# A nanobody against a Pseudomonas phage tail assembly chaperone-like protein

The surface covered by the starting nanobody consisted of a helix and nearby loops on the target, a phage tail assembly chaperone-like domain-containing protein from Pseudomonas. The structures and binding outcomes here are all predictions, with no experiments behind them.

Target sequence: MPYVQRTESGRIFGQFANLQPGFAEEWIEEGSPELSPIDPDQLALAERVWRDGELVAVMWLRERHRDQLEIEAPTTLTGEQFKELLVYMQALRDWPQSPDFPASQHRPISPTWLAGQIE

Starting nanobody: QVQLQESGGGLVQAGGSLRLSCAASGSISSSDMNGWYRQAPGKQRELVAVIYRRVINYADSVKGRFTISRDNAKNTVYLQMDSLRPEDTAVYYCNAQNLTYGYPNYWGQGTQVTVSS

In silico complex, binder last:
Amino acid sequence: MPYVQRTESGRIFGQFANLQPGFAEEWIEEGSPELSPIDPDQLALAERVWRDGELVAVMWLRERHRDQLEIEAPTTLTGEQFKELLVYMQALRDWPQSPDFPASQHRPISPTWLAGQIE
Amino acid sequence: QVQLQESGGGLVQAGGSLRLSCAASGSISSSDMNGWYRQAPGKQRELVAVIYRRVINYADSVKGRFTISRDNAKNTVYLQMDSLRPEDTAVYYCNAQNLTYGYPNYWGQGTQVTVSS
Repeated sequence: MPYVQRTESGRIFGQFANLQPGFAEEWIEEGSPELSPIDPDQLALAERVWRDGELVAVMWLRERHRDQLEIEAPTTLTGEQFKELLVYMQALRDWPQSPDFPASQHRPISPTWLAGQIE
Repeated sequence: QVQLQESGGGLVQAGGSLRLSCAASGSISSSDMNGWYRQAPGKQRELVAVIYRRVINYADSVKGRFTISRDNAKNTVYLQMDSLRPEDTAVYYCNAQNLTYGYPNYWGQGTQVTVSS
């Protein structure tokens, strides 16, 4: 439930739980539109860029695995790792349809081994 | 601890160009997601451009006129703004989202861009 500080143009740039004498004495009710400075549609755009960047970063792992199978070479990923990769890629494709979208703290979680492969 | 600092704003006539810079200090890395946002008086802050890995997207209102880029060696993100219009007048903020530990966002203090007709 914040007390706010505004610029001369009226934009909120400071929020405080308690009154700040001399610079933040205006109380604004929690949930006010003025306390939500970013359009949700714009957050969704940023989340789609994140999702697409993740897919681009891992696509080569899927292609390498399939190429290795095609030439009958030993695969770098295990079959289990490859399955986990495909599950993650599908979760990424489905992210915009999630009820948690676009909250970034609820993004699909990558397999723990993946970071070591994409550097 | 982590700071973002915008520069390059100012007053420019319509049709002109400006290049904004955002220098990062601390633990911000080139693998983070970077963006430019703007806020005009009386409006919500809106996305202008965002870059993550090799993926870039722009707000429809700036496509073809603005270009986001970054120089990993200088730890700096740029916004090249061409064909500026009066409606581009706003405070421009750079953003970095760290992709660890709950995805915290870091914001610069903003730089004013004013486009006169």

Numbering is sequential along each chain, without an antibody scheme. Initially, CDR1 and CDR2 lay against the target's helix between Leu45 and Ala57, the framework covered its Ile38, and CDR3 reached its Gln105 and Arg107. Each round altered the best design so far and was compared with it.

## CDR3 beside the target's loop

Round 1 evaluated leucine 99 to tyrosine, and the predicted effect on binding was favorable. Both side chains only grazed the target's Trp50 and Arg107, and binder Asn57 lost its packing on target Leu45, so the contacts did not explain the gain. Tyr99 was carried forward.

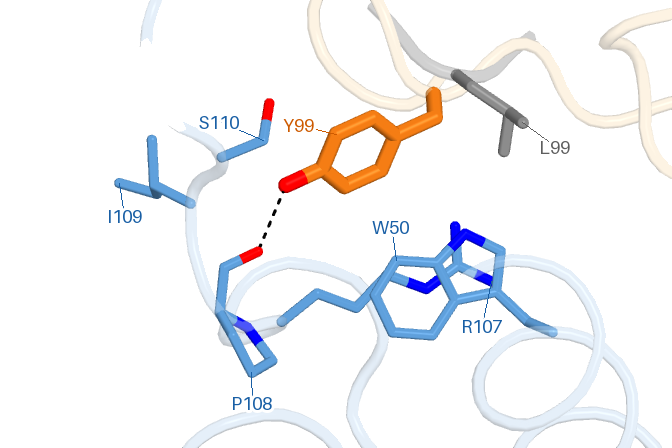
Leucine 99 to tyrosine near target Trp50 and Arg107, with the old binder overlaid on the new pose, the old side chain gray, the new one orange and target residues blue. The close-ups each come from a single predicted structure, whose polar contacts are dashed; the description keeps to bonds found in a majority of the models.

In round 2, glycine 102 to phenylalanine left predicted binding about the same. Neither residue made steady contact with the target, and Gly102 stayed.

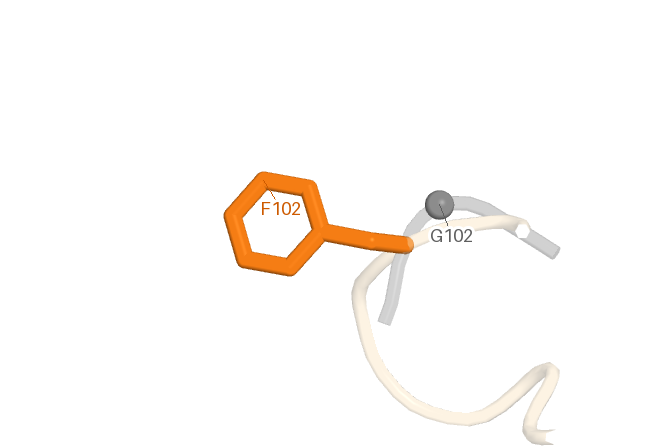
Glycine 102 to phenylalanine, with no target residue close enough to draw.

## The face of the target's helix

The valine 55 to serine variant of round 3 looked like a step backward in the model. Valine had packed on the target's Val49, Asp52 and Gly53. Serine added a hydrogen bond to the Val49 backbone but lost Gly53, suggesting that valine's coverage was worth more than the polar bond. Val55 stayed.

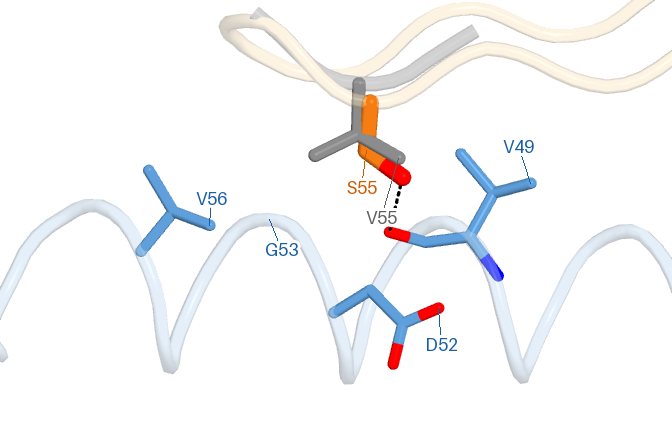
Valine 55 to serine beside target Val49, Asp52 and Gly53.

Round 4 tested isoleucine 56 to valine, and the computed call was neutral. Both residues merely brushed the target's Val49, so the missing methyl group probably mattered little. Ile56 stayed.

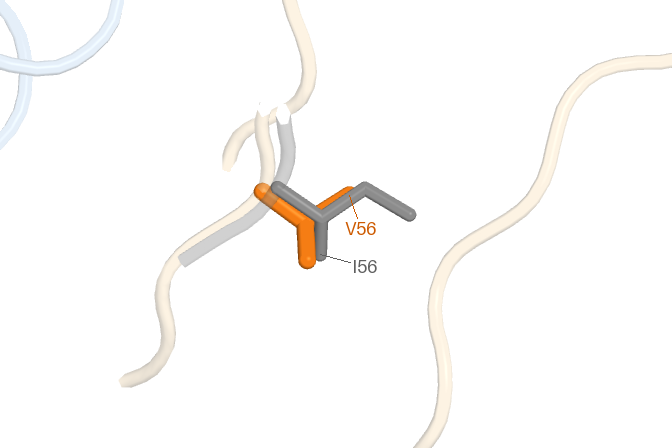
Isoleucine 56 to valine, with no target residue in drawing range.

In round 5, tyrosine 52 to phenylalanine together with valine 55 to leucine greatly weakened predicted binding. Phenylalanine kept the packing on the target's Trp50, Gly53 and Glu54 and added Val49, but without a hydroxyl it lost the hydrogen bond to Glu54. Leucine held Asp52 and Gly53 but lost Val49. Either change could have been responsible, and both were dropped.

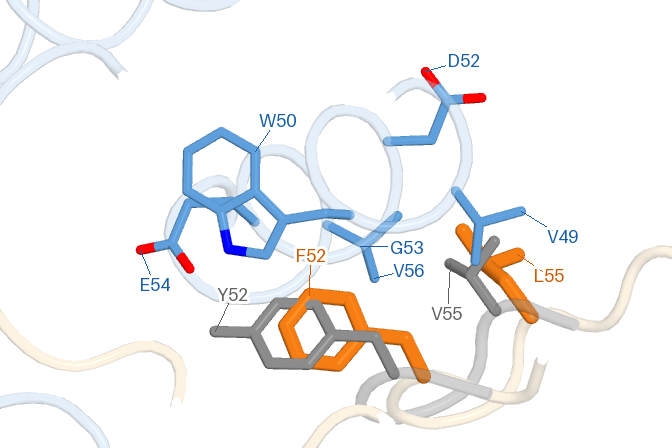
Tyrosine 52 to phenylalanine and valine 55 to leucine against target Val49, Trp50, Gly53 and Glu54.

Methionine 33 to tryptophan, in round 6, looked like a large setback in the prediction. Methionine had packed on the target's Ala46 and Trp50, whereas tryptophan touched Ala46 and Val49. The rigid ring probably could not settle against Trp50 as the flexible chain had. Met33 stayed.

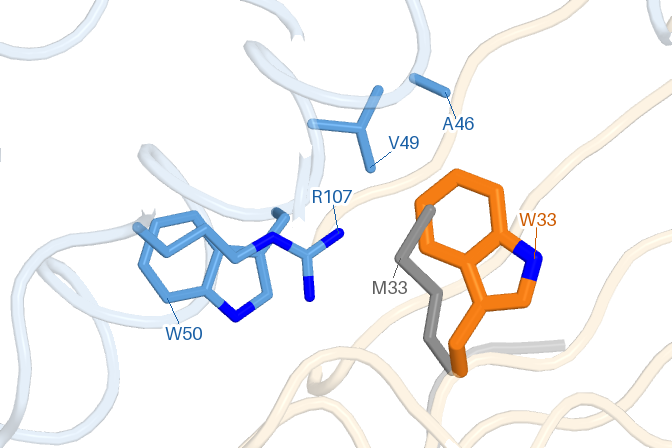
Methionine 33 to tryptophan near target Ala46, Val49 and Trp50.

Round 7 evaluated asparagine 57 to glycine, and the prediction was favorable. Asparagine had only skimmed the target's Val49, and glycine sat loosely by Leu45 and Val49. Removing a polar group beside these hydrophobic residues may have helped, though no firm new contact accounted for the gain. Gly57 was carried forward.

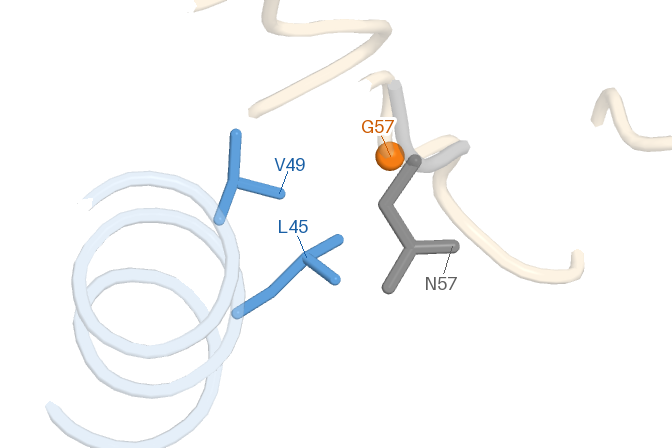
Asparagine 57 to glycine beside target Leu45 and Val49.

## The helix and its surroundings

In round 8, valine 50 to threonine with asparagine 105 to lysine weakened predicted binding. Valine had packed on the target's Ala46 and Val49, while the more polar threonine kept only Val49. Asn105 had shared a backbone-to-backbone hydrogen bond with target Gln15; lysine lost it and just grazed target Ser104. The two effects could not be separated, and neither substitution was kept.

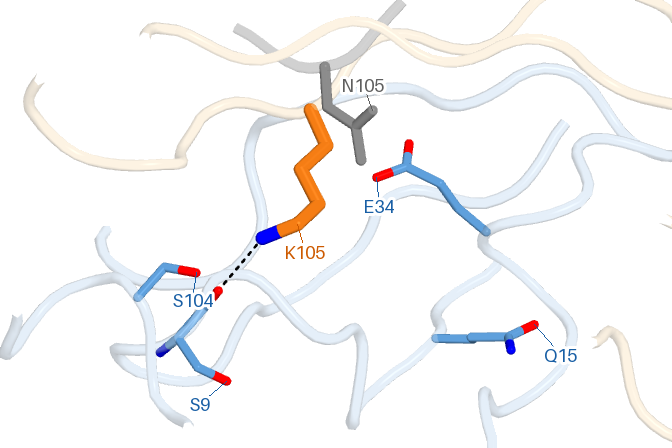
Asparagine 105 to lysine near target Gln15 and Ser104.

Round 9 paired serine 31 to arginine with asparagine 34 to leucine, and the modelled variant looked like an improvement. Serine had made no steady contact, but arginine reached the target's C-terminus, hydrogen bonding to the backbone of Ala115 and Ile118 and packing on Glu119. Position 34 had no steady contact before or after, and binder Arg45 gained a hydrogen bond to target Ser36. This round alone could not divide the credit, and both substitutions were carried forward.

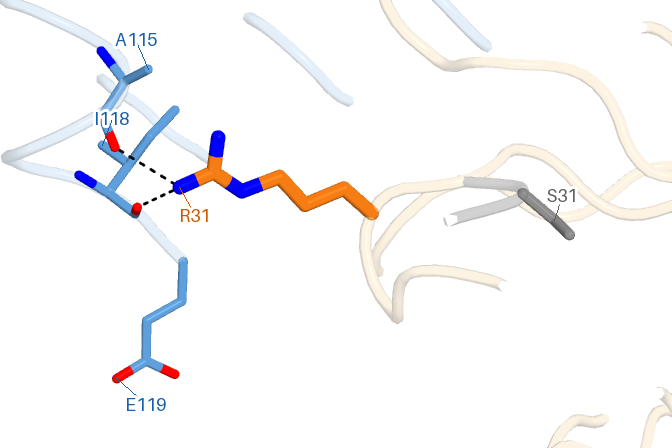
Serine 31 to arginine beside target Ala115, Ile118 and Glu119, with the old binder overlaid on the new pose.

Round 10 tested arginine 31 to leucine, and the computed call was unfavorable. The contacts with the target's Ala115, Ile118 and Glu119 disappeared, as did the bond from binder Arg45 to target Ser36. Since Leu34 was still present, this supported a contribution from arginine itself, probably through its reach and hydrogen bond donors. Arg31 stayed.

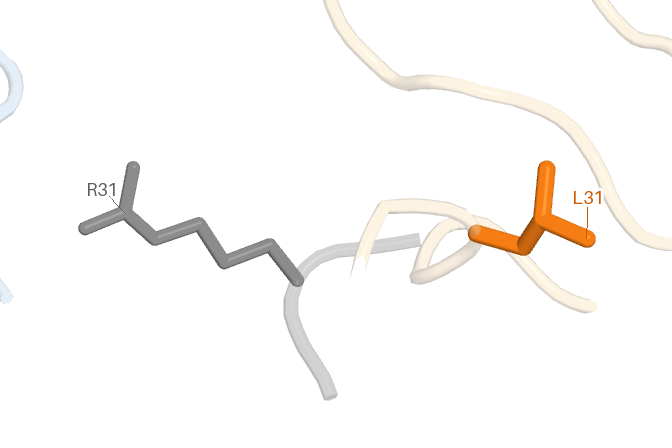
Arginine 31 to leucine, with the old binder overlaid on the new pose and no target residue near enough to draw.

In round 11, tyrosine 52 to isoleucine weakened predicted binding. Isoleucine packed on the target's Val49 and Trp50 but lost Gly53 and Glu54. Binder Arg53 also lost its salt bridge to Glu54, although binder Arg31 formed one. Both replacements tried at position 52 lacked tyrosine's hydrogen bond to Glu54, which suggested that the hydroxyl mattered. Tyr52 stayed.

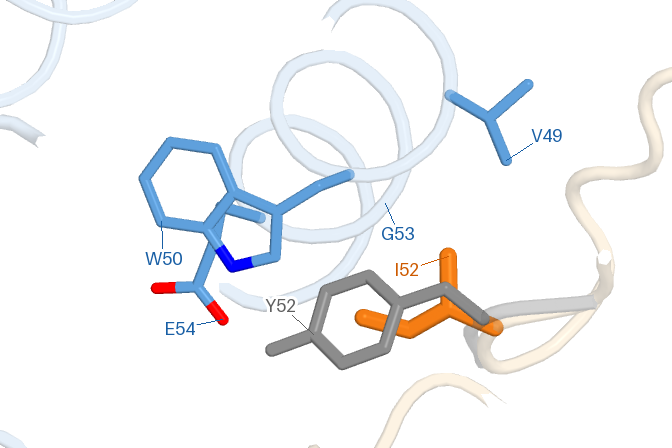
Tyrosine 52 to isoleucine beside target Val49, Trp50, Gly53 and Glu54.

## CDR3 between the target's strand and loop

The tyrosine 103 to arginine variant of round 12 looked like a step backward in the model. Tyrosine had lain on the target's Gln15, Phe16 and Ala17. Arginine kept only Ala17 and hydrogen bonded to the backbone of target Ser104 and Gln105, while binder Tyr99 lost a backbone hydrogen bond to target Trp50. The new bonds apparently did not make up for the ring's broad packing. Tyr103 stayed.

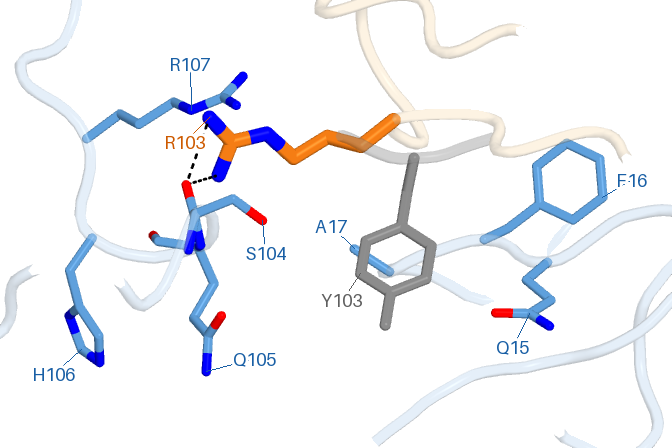
Tyrosine 103 to arginine among target Gln15, Phe16, Ala17, Ser104 and Gln105.

Round 13 evaluated tyrosine 101 to glutamine, and the predicted effect was neutral. Glutamine preserved the hydrogen bond from the binder's backbone to target Ser104 and the packing on target Gln105, and added a backbone-to-backbone bond with Gln105. The ring therefore seemed dispensable, but with no gain, Tyr101 stayed.

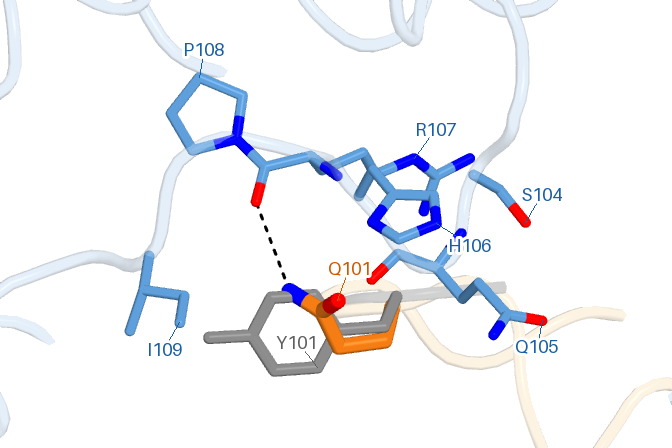
Tyrosine 101 to glutamine beside target Ser104 and Gln105.

In round 14, tyrosine 101 to leucine weakened predicted binding. Leucine lost the contacts with the target's Ser104 and Gln105 and made no steady new ones. Tyrosine and glutamine both have polar ends, so this polar loop may suit them better than a pure hydrocarbon. Tyr101 again stayed.

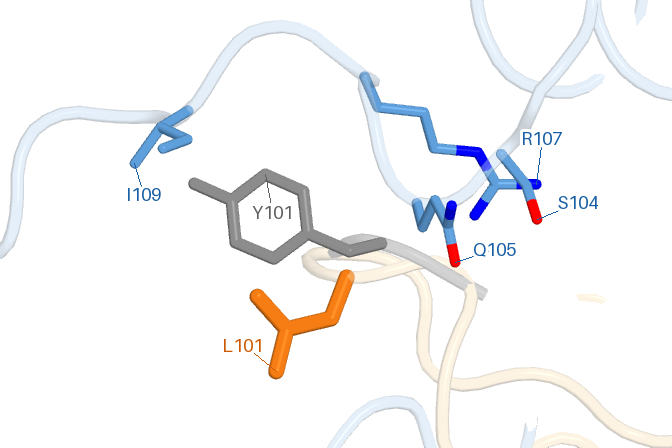
Tyrosine 101 to leucine near target Ser104, Gln105 and Arg107.

## The edges of CDR2

Tyrosine 58 to phenylalanine, in round 15, looked like a wash in the prediction. Either ring only brushed the target's Leu45, and the hydroxyl had no evident role. Tyr58 stayed.

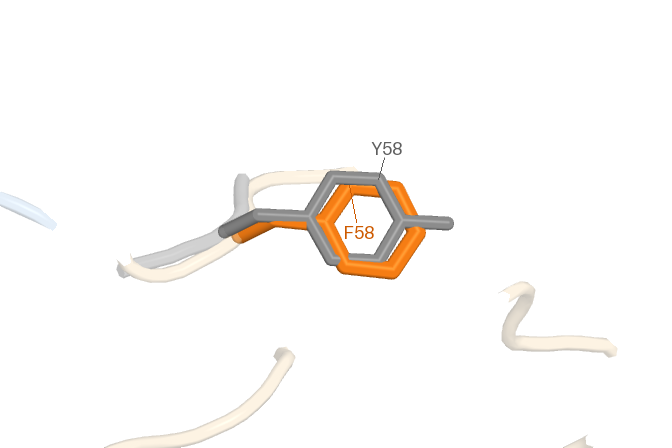
Tyrosine 58 to phenylalanine, with no target residue close enough to show.

Round 16 tested arginine 54 to phenylalanine, and the computed call was unfavorable. Arginine had only grazed the target's Val56, and phenylalanine made no steady contact. Binder Arg45 lost its hold on target Ser36 and Ile38, but it did so in the neutral round 13 too, leaving this result unexplained. Arg54 stayed.

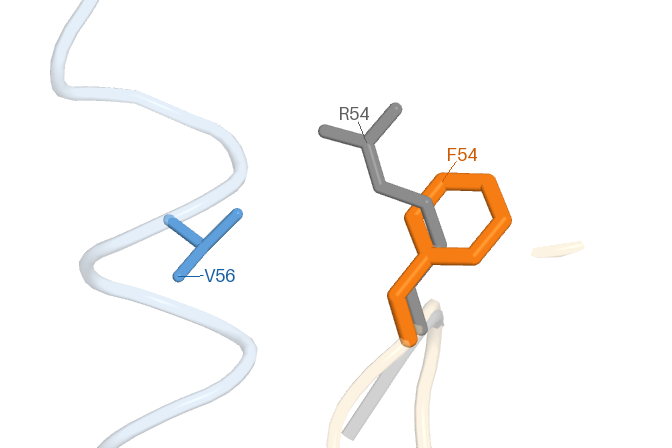
Arginine 54 to phenylalanine near target Val56.

## What the target wants from a binder

The best design overall came from round 9 and carried Arg31, Leu34, Gly57 and Tyr99. It was predicted to bind far better than the starting nanobody, with a confidently modelled interface.

Final nanobody: QVQLQESGGGLVQAGGSLRLSCAASGSISSRDMLGWYRQAPGKQRELVAVIYRRVIGYADSVKGRFTISRDNAKNTVYLQMDSLRPEDTAVYYCNAQNYTYGYPNYWGQGTQVTVSS

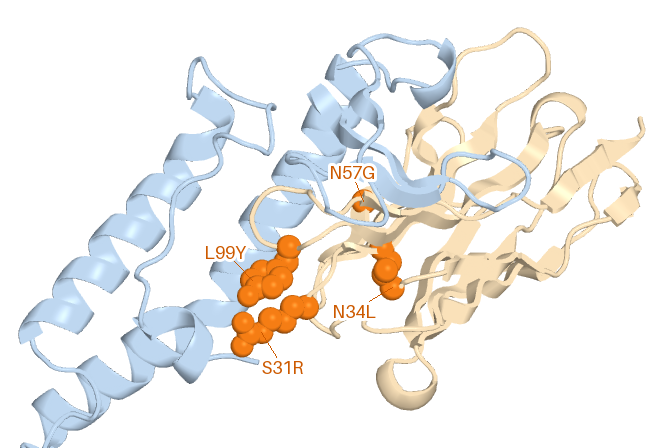
The final complex, with the target pale blue, the binder pale orange and the side chains that differ from the start as orange spheres.

On the target's helix, the predictions favored modestly sized hydrophobic side chains over Ala46, Val49 and Trp50, supplied by binder Met33, Val50 and Val55, with glycine at the neighboring position 57. Target Glu54 was served by a hydrogen bond from binder Tyr52 and a salt bridge from binder Arg53, although the latter was never substituted. At binder position 31, arginine was favored for reaching the target's C-terminal backbone.

In CDR3, the predictions favored tyrosine at 99, an aromatic ring at 103 against target Gln15 to Ala17, and tyrosine or glutamine at 101 beside target Ser104 and Gln105. Binder positions 56, 58 and 102 tolerated the substitutions tried without benefit.

The predictions argued against tryptophan at binder position 33, losing the hydroxyl at 52, leucine at 31 or 101, and phenylalanine at 54. They also disfavored trading packing for new hydrogen bonds, as with serine at 55 and arginine at 103.